# Nanobody variants against the Pseudomonas antidote protein HigA

The target is a HigA family addiction module antidote protein from Pseudomonas, or possibly one domain of it. The binder is a nanobody, whose three binding loops are CDR1, CDR2 and CDR3.

Target sequence: MKTNGMRPVHPGEVLHEEFLLELGITPTTLARALKVSVPTVNDIIRERRDVSADMAIRLARYFGTSADFWMNLQSACALATAYAANGEQIVHEVEPLAGRG

Starting nanobody: EVQLVESGGGVVQPGGSLRLSCAASGFRVQFHAMYWYRQAAGIERELIAYIIQDGNTNYVDSVKGRFTISRDNSENTMYLQMNSLRAEDTGLYYCARLRIPYLPRETDPDAGSHWGQGTLVTVSS

The two are predicted to dock like this:
């Protein structure tokens, strides 16, 4: 099991490893329970699709979390990915607003 | 395999402090709601505090202001800092990760619920 060391965990990894595998719930069973398509669930688990606000509400209802839990994971992952891809470029391109605290 | 191991209990005088640890394995603490319970002799376990996935905490009135729950995600450990201890705080302290609601009924009824073995706290003059 490998991570890339610098990225926060994708919500699909959390969904798969912390919930589905432990509870014995398949992606097909989850999709049925959440009333979404199987490809939607599979793409999230494979980290090819973001968790939307709608999906976060469904996951929260089903697993007994807050919706914010899923949205915060998604947001952290998106920022880490963007920093890794573009962070140095952005620092060179964008000057901080001068004189504001 | 999910395991929770409490430590840090002991004997302390009234007004003293202790810090309890709940070392977790088999899951990552930041992704689950986790709970502290205590049990005095002859009484059912009572919830005293919990921390949810986003880090928000809650406390029962009898410990509010004296106890602080926290976690260290890098150590995969939850803590309970207990200050201003009183004789009525004496008991066996358990950490738990409790069952996730709304799971299918075909799932093991205890799925998602795990308890430690407890650590004893004695507050005596």
């Amino acid at each position: 099991m490998k991570t890339n060391g610098m990225r926060p965990v994708h919500p699909g990894e959390v969904l798969h490893e912390e919930f589905l595998l432990e509870l014995g719930i398949t992606p097909t069973t989850l999709a049925r329970a959440l009333k979404v398509s199987v490809p939607t669930v599979n793409d999230i688990i494979r980290e090819r699709r973001d968790v939307s606000a709608d999906m976060a509400i469904r996951l929260a209802r089903y697993f007994g979390t807050s919706a914010d839990f899923w949205m915060n994971l998604q947001s952290a992952c998106a920022l880490a990915t963007a920093y890794a891809a573009n962070g140095e470029q952005i620092v060179h391109e964008v000057e901080p607003l001068a004189g504001r605290g | 395999e999910v395991q929770l191991v409490e430590s840090g209990g002991g004997v302390v005088q009234p007004g003293g402090s202790l810090r309890l640890s709940c070392a977790a394995s088999g899951f990552r603490v930041q992704f689950h709601a986790m709970y502290w319970y205590r049990q005095a002799a002859g009484i059912e376990r009572e919830l005293i505090a919990y921390i949810i996935q986003d880090g928000n905490t809650n406390y029962v009135d009898s410990v509010k202001g004296r106890f602080t729950i926290s976690r260290d995600n890098s150590e995969n450990t939850m803590y309970l800092q207990m200050n201003s201890l009183r004789a009525e705080d004496t008991g066996l302290y358990y950490c738990a990760r409790l069952r996730i609601p709304y799971l299918p009924r075909e799932t093991d009824p205890d799925a998602g619920s795990h308890w430690g073995q407890g650590t004893l706290v004695t507050v005596s003059s």

Numbering runs sequentially along each chain and follows no antibody scheme. The target's site is largely helical, with an acidic stretch (E13, E17, E18, E22), hydrophobic side chains such as V14, F19, L23, F63, F69 and L73, and a short loop from G64 to S66.

All structures and binding effects here are computed estimates that only experiments could confirm. Each variant is built on, and compared with, the best design so far, called the incumbent.

1. L103R puts arginine in place of a CDR3 leucine that rests against target L23 and F63. The edit is predicted to weaken binding greatly, and the starting design remains the incumbent. No reliable bound arrangement emerges. A likely reason is that, in this version of the nanobody, the charge lands on a hydrophobic surface.

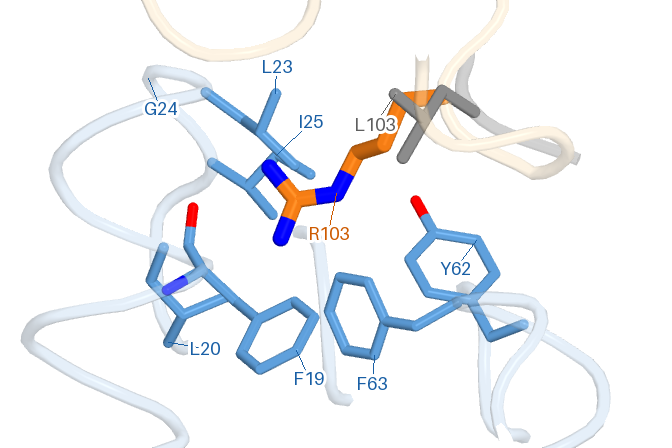
L103R is overlaid on the earlier pose near target L23 and F63, with the old side chain gray, the new one orange and target residues blue. Dashes in these pictures mark polar contacts in a single prediction; the text counts only contacts that most of the models share.

2. P101G replaces a CDR3 proline that lies against target G64. The modelled interaction gets stronger, and this variant becomes the incumbent. G101 forms a backbone-to-backbone hydrogen bond with target F63, plausibly because glycine offers flexibility and an amide hydrogen that proline lacks. Nearby, binder I100 gains target L23, binder L103 trades target F63 for G64, and binder Y102 stops packing against target R61 and Y62.

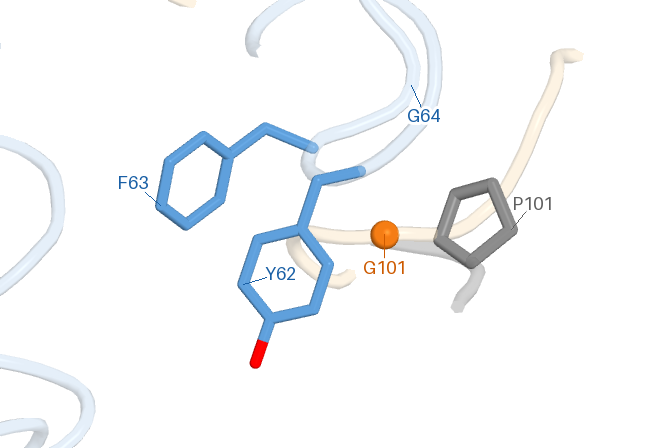
P101G is shown with target Y62, F63 and G64.

3. R28F+Q53Y changes a CDR1 arginine that forms salt bridges with target E13, E17 and E18, and a CDR2 glutamine that touches target F69. The pair is predicted to diminish binding and is dropped. F28 keeps only a backbone hydrogen bond to target E18, while Y53 spreads over target F19, T65 and F69. The lost charge pairing probably outweighs the added packing, though the two effects are not separated.

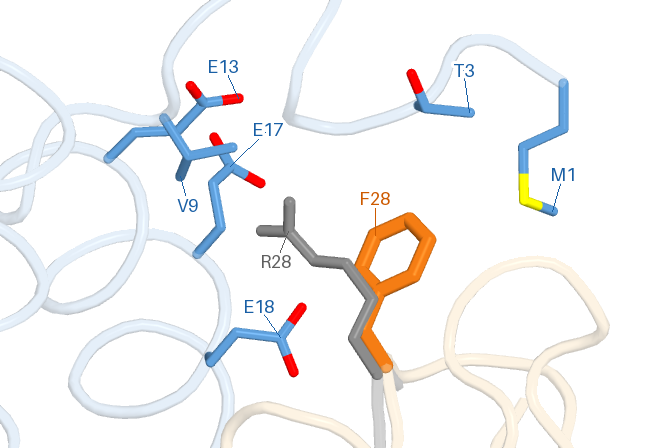
R28F is shown near target E13, E17 and E18.

4. Q53D+I100Y alters the glutamine beside target F69 and a CDR3 isoleucine seated on target F19 and L23. Predicted binding is much weaker, so the incumbent stands. D53 touches target T65 and F69 and hydrogen bonds to S66. Y100 keeps the isoleucine's partners and adds a hydrogen bond to the backbone of target E18. These contacts do not explain the loss, although tyrosine's bulk or a partly buried aspartate could be costly.

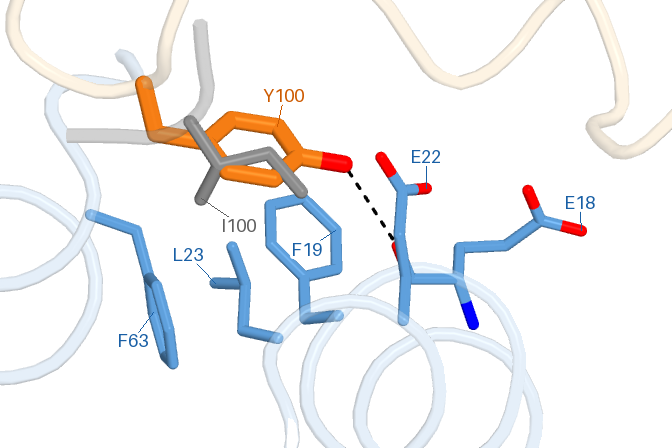
I100Y is shown with target E18, F19, E22, L23 and F63.

5. I100P changes only the isoleucine on target F19 and L23. It is predicted to be harmful and is not kept. P100 holds target L23 but loses F19, and binder L103 leaves target G64. Proline's short ring and restricted backbone probably fit this hydrophobic patch less well.

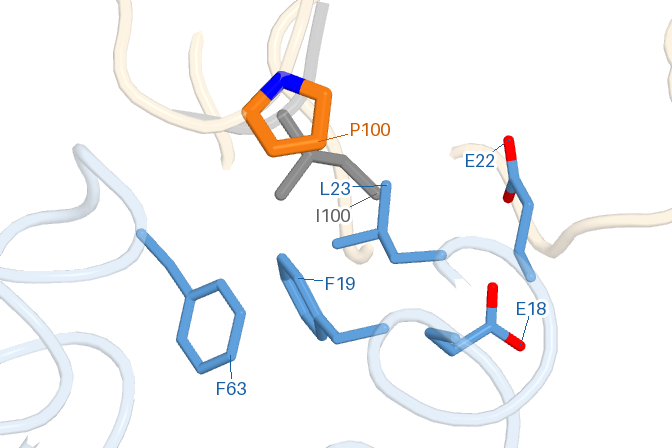
I100P is shown near target F19, L23 and F63.

6. R28Y exchanges the arginine paired with target E13, E17 and E18 for tyrosine. The modelled interaction gets weaker, and the arginine stays. Y28 preserves the packing and backbone hydrogen bond at target E18, but the salt bridges vanish and binder H32 no longer packs against that glutamate. This single edit suggests that the acidic stretch prefers a positive partner to a large neutral ring.

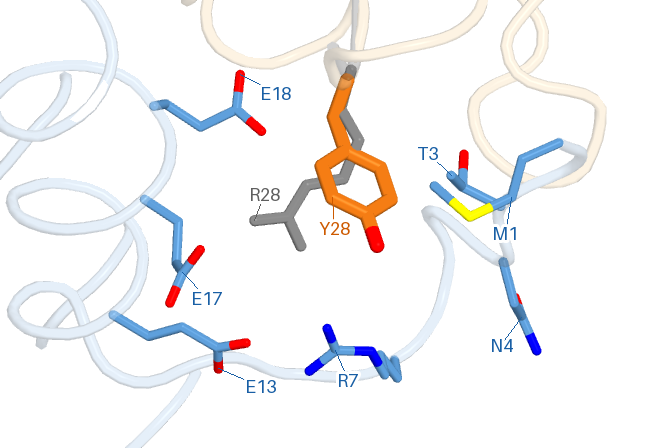
R28Y is shown near target E13, E17 and E18.

7. I52D+L103R replaces a CDR2 isoleucine with no lasting target contact and the leucine now lying against target G64. Together the edits are predicted to boost binding, and both enter the incumbent. D52 also has no lasting partner, but nearby binder D54 gains a hydrogen bond to target S66. R103 touches target G64 and hydrogen bonds to the backbone of T65, despite the like charge of target R61 nearby. The contrast with variant 1 may arise because P101G has shifted position 103 away from hydrophobic residues, or because I52D compensates. Neither new edit can be credited alone.

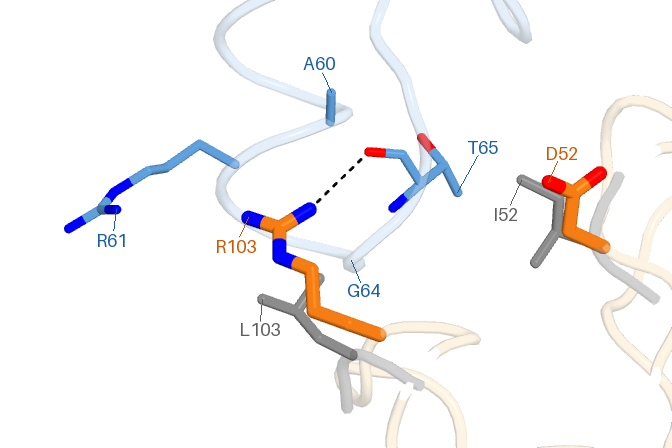
I52D+L103R is shown with target A60, R61, G64 and T65.

8. A111S adds a hydroxyl to a CDR3 residue that has no persistent contact with the target. The edit is predicted to be harmless but brings no gain, and it is not retained. S111 likewise finds no partner, which probably explains the result. Elsewhere, binder I100 gains packing against target E22 and binder H32 loses it against target E18.

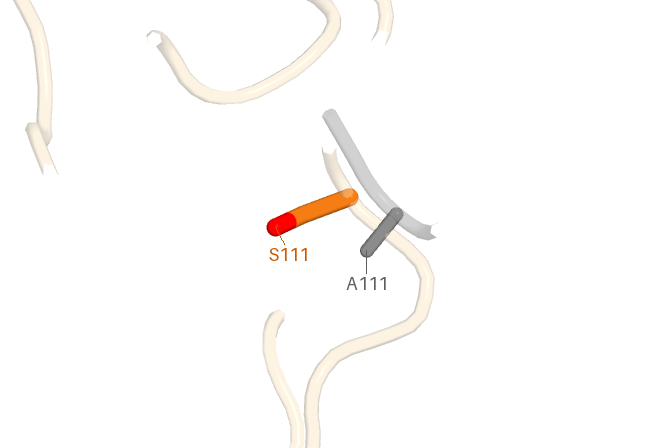
A111S is shown, with no target residue close enough to draw.

9. R28Y+G101F replaces both the arginine at the target's acidic stretch and the glycine bonded to the backbone of target F63. The combination is predicted to diminish binding sharply and is discarded. The complex is too uncertain for contacts to be assigned. R28Y is already unfavorable alone, and phenylalanine may add to the cost by crowding the close approach of the two backbones.

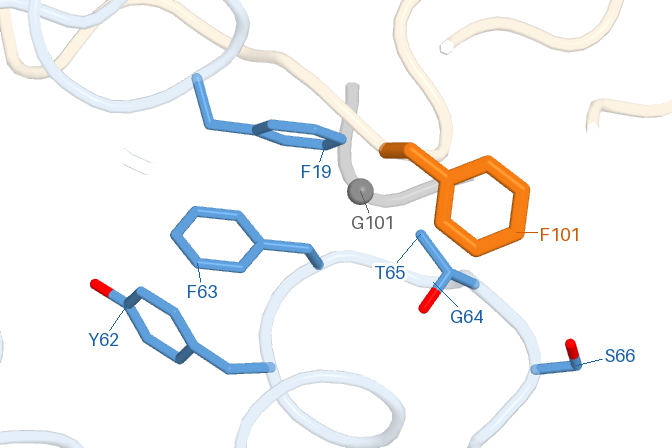
G101F is overlaid on the earlier pose near target F19, Y62, F63 and G64.

10. F27K+R28Y changes adjacent CDR1 residues, a phenylalanine that grazes target E18 and the arginine that pairs with target E13, E17 and E18. The modelled interaction gets far weaker, leaving the incumbent in place. The nanobody cannot be placed on the target with confidence. Beyond removing the arginine, the pair may disturb the loop, since an aromatic residue at the start of CDR1 often supports its shape.

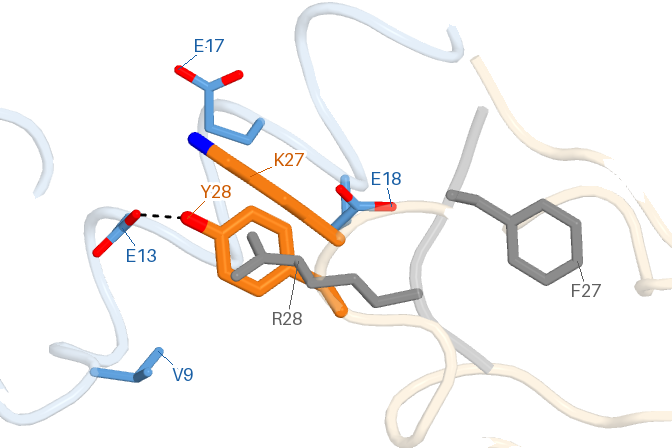
F27K+R28Y is shown with target V9, E13, E17 and E18.

11. H114Y replaces a CDR3 histidine that only brushes target E22 in the incumbent. Predicted binding is essentially unchanged, and the histidine stays. Y114 hydrogen bonds to target E22, binder I100 also reaches that glutamate, and binder R103 is no longer close to target R61. These changes look favorable, so the contacts alone do not explain the lack of benefit.

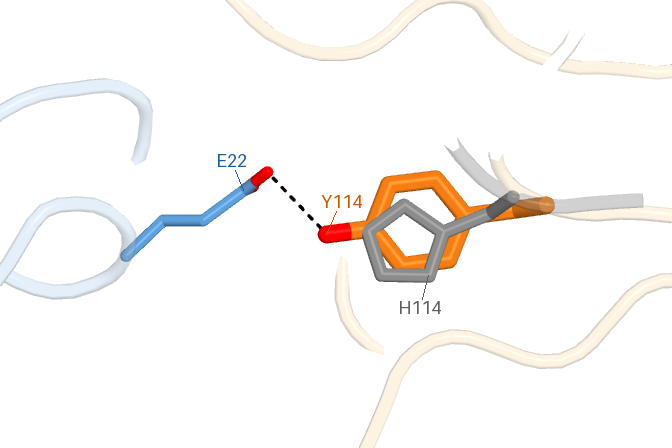
H114Y is shown with target E22.

12. R28H+I100M edits the arginine facing target E13, E17 and E18 and the isoleucine on target F19 and L23. The pair is predicted to be harmless, though it does not displace the incumbent. H28 loses the salt bridges, but touches target M1 and E18 and hydrogen bonds to E18 through both side chain and backbone. M100 covers target F19, E22 and L23. New contacts at either position may offset the lost charge pairing.

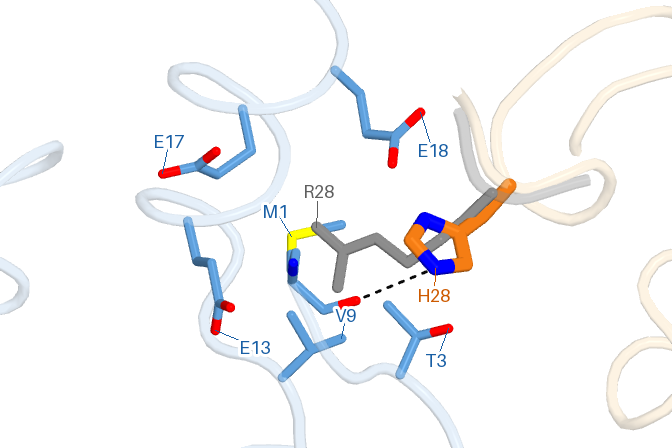
R28H is shown near target M1, E13, E17 and E18.

13. F31T substitutes threonine for a CDR1 phenylalanine nestled among target V14, E18, F69 and L73. This is predicted to be very harmful, and the phenylalanine is kept. T31 loses target L73 but retains the others and adds a hydrogen bond to E18, while binder H32 shifts its packing from target E18 to F19. A small polar side chain apparently cannot replace the ring's coverage of this hydrophobic surface.

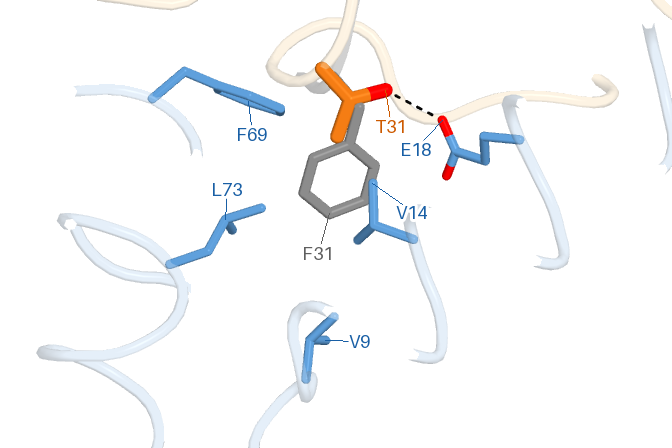
F31T is shown with target V9, V14, E18, F69 and L73.

14. Q53G+I100P removes the side chain touching target F69 and swaps the isoleucine on target F19 and L23 for proline. The edits are predicted to weaken binding, and neither is carried forward. G53 scarcely reaches target F69, and binder R103 moves away from target R61. P100 keeps both hydrophobic partners this time, so any proline penalty may reflect backbone shape or quality of fit more than a missing contact.

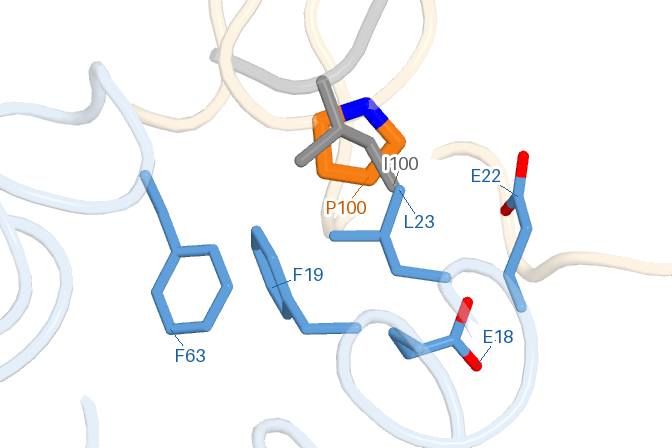
I100P is shown with target E18, F19, E22, L23 and F63.

15. Q30V changes a CDR1 glutamine in marginal contact with target F69. The modelled interaction stays about the same, and the incumbent is unchanged. V30 makes no lasting contact, which suggests that this position at the edge of the interface contributes little.

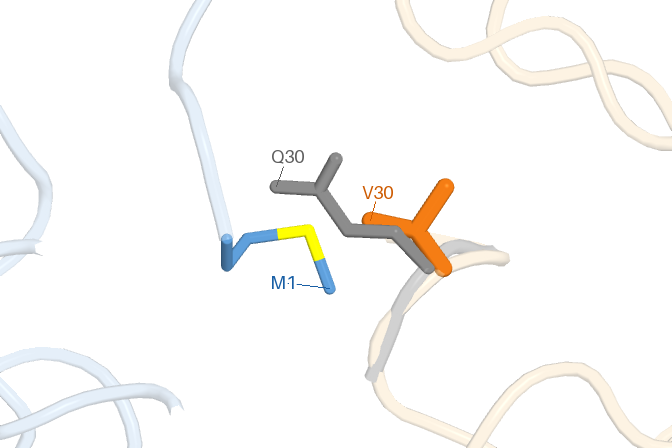
Q30V is shown with target M1.

16. R28Y+I100V replaces the arginine at the target's acidic stretch and shortens the isoleucine on target F19 and L23. Predicted binding falls steeply, and the variant is set aside. Y28 only skims target E18, and binder H32 loses its packing there, while V100 keeps both partners. The lost contacts point to CDR1, although the smaller valine may share the cost.

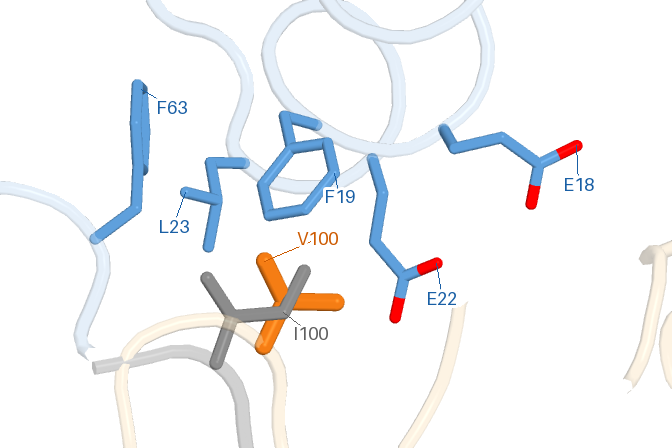
I100V is shown near target F19, L23 and F63.

17. G112M gives a side chain to a CDR3 glycine that has no stable contact with the target. The edit is predicted to strengthen binding and joins the incumbent. M112 has no stable contact either, but binder I100 gains packing against target E22. That gain also appears in the neutral variants 8 and 11, so the contacts do not explain the benefit. An indirect effect on CDR3 shape is possible.

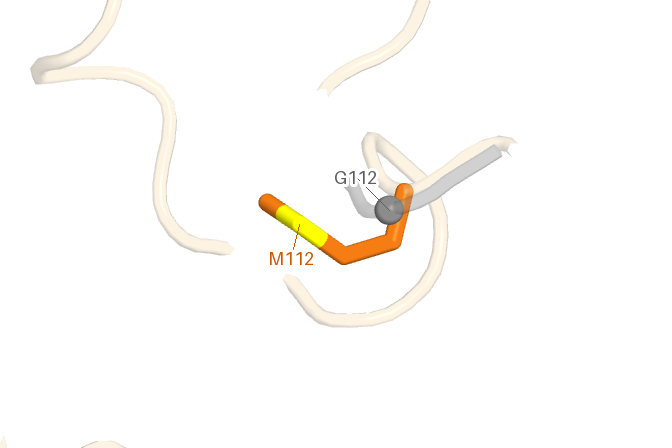
G112M is shown, with no target residue close enough to draw.

18. R97I replaces the CDR3 arginine that forms a salt bridge with target E22. The modelled interaction gets much weaker, so the arginine remains. I97 makes no sustained contact with the target, presumably because it has neither the reach nor the charge to engage the glutamate.

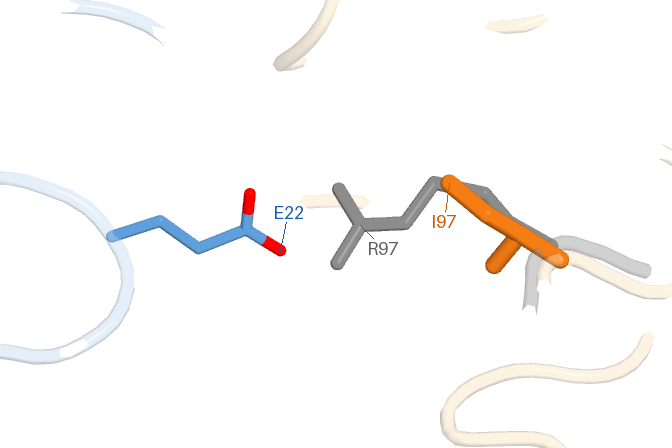
R97I is shown with target E22.

The best design overall is variant 17, which carries I52D+P101G+L103R+G112M. It is predicted to bind far more strongly than the starting design, and its interface is modelled with confidence.

Final nanobody: EVQLVESGGGVVQPGGSLRLSCAASGFRVQFHAMYWYRQAAGIERELIAYIDQDGNTNYVDSVKGRFTISRDNSENTMYLQMNSLRAEDTGLYYCARLRIGYRPRETDPDAMSHWGQGTLVTVSS

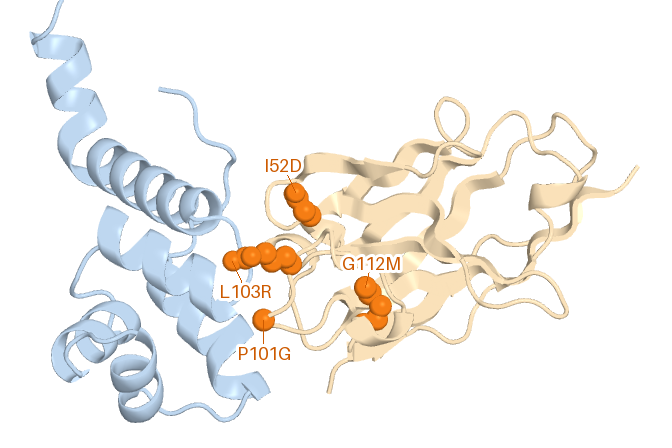
The whole final complex is shown with the target pale blue, the binder pale orange and the side chains that differ from the start as orange spheres.

Against this target, the predictions favor a binder that combines positive charges for the glutamates with hydrophobic side chains for the surface beside them. Binder R28 pairs with target E13, E17 and E18, and binder R97 with target E22. Histidine at position 28 is tolerated when accompanied by I100M. Binder position 31 favors a large hydrophobic ring against target V9, V14, F69 and L73, and position 100 a nonpolar chain such as isoleucine, or perhaps methionine, against target F19, L23 and F63.

Around the target's short loop, the predictions favor glycine at binder position 101, which bonds to the backbone of target F63. With that glycine present, binder D52 and R103 are predicted to be helpful as a pair, and M112 appears to help indirectly. The changes to avoid are tyrosine and probably phenylalanine at 28, threonine at 31, isoleucine at 97, proline at 100, and arginine at 103 without its accompanying edits. Extra hydrogen bonds alone are no assurance of stronger predicted binding.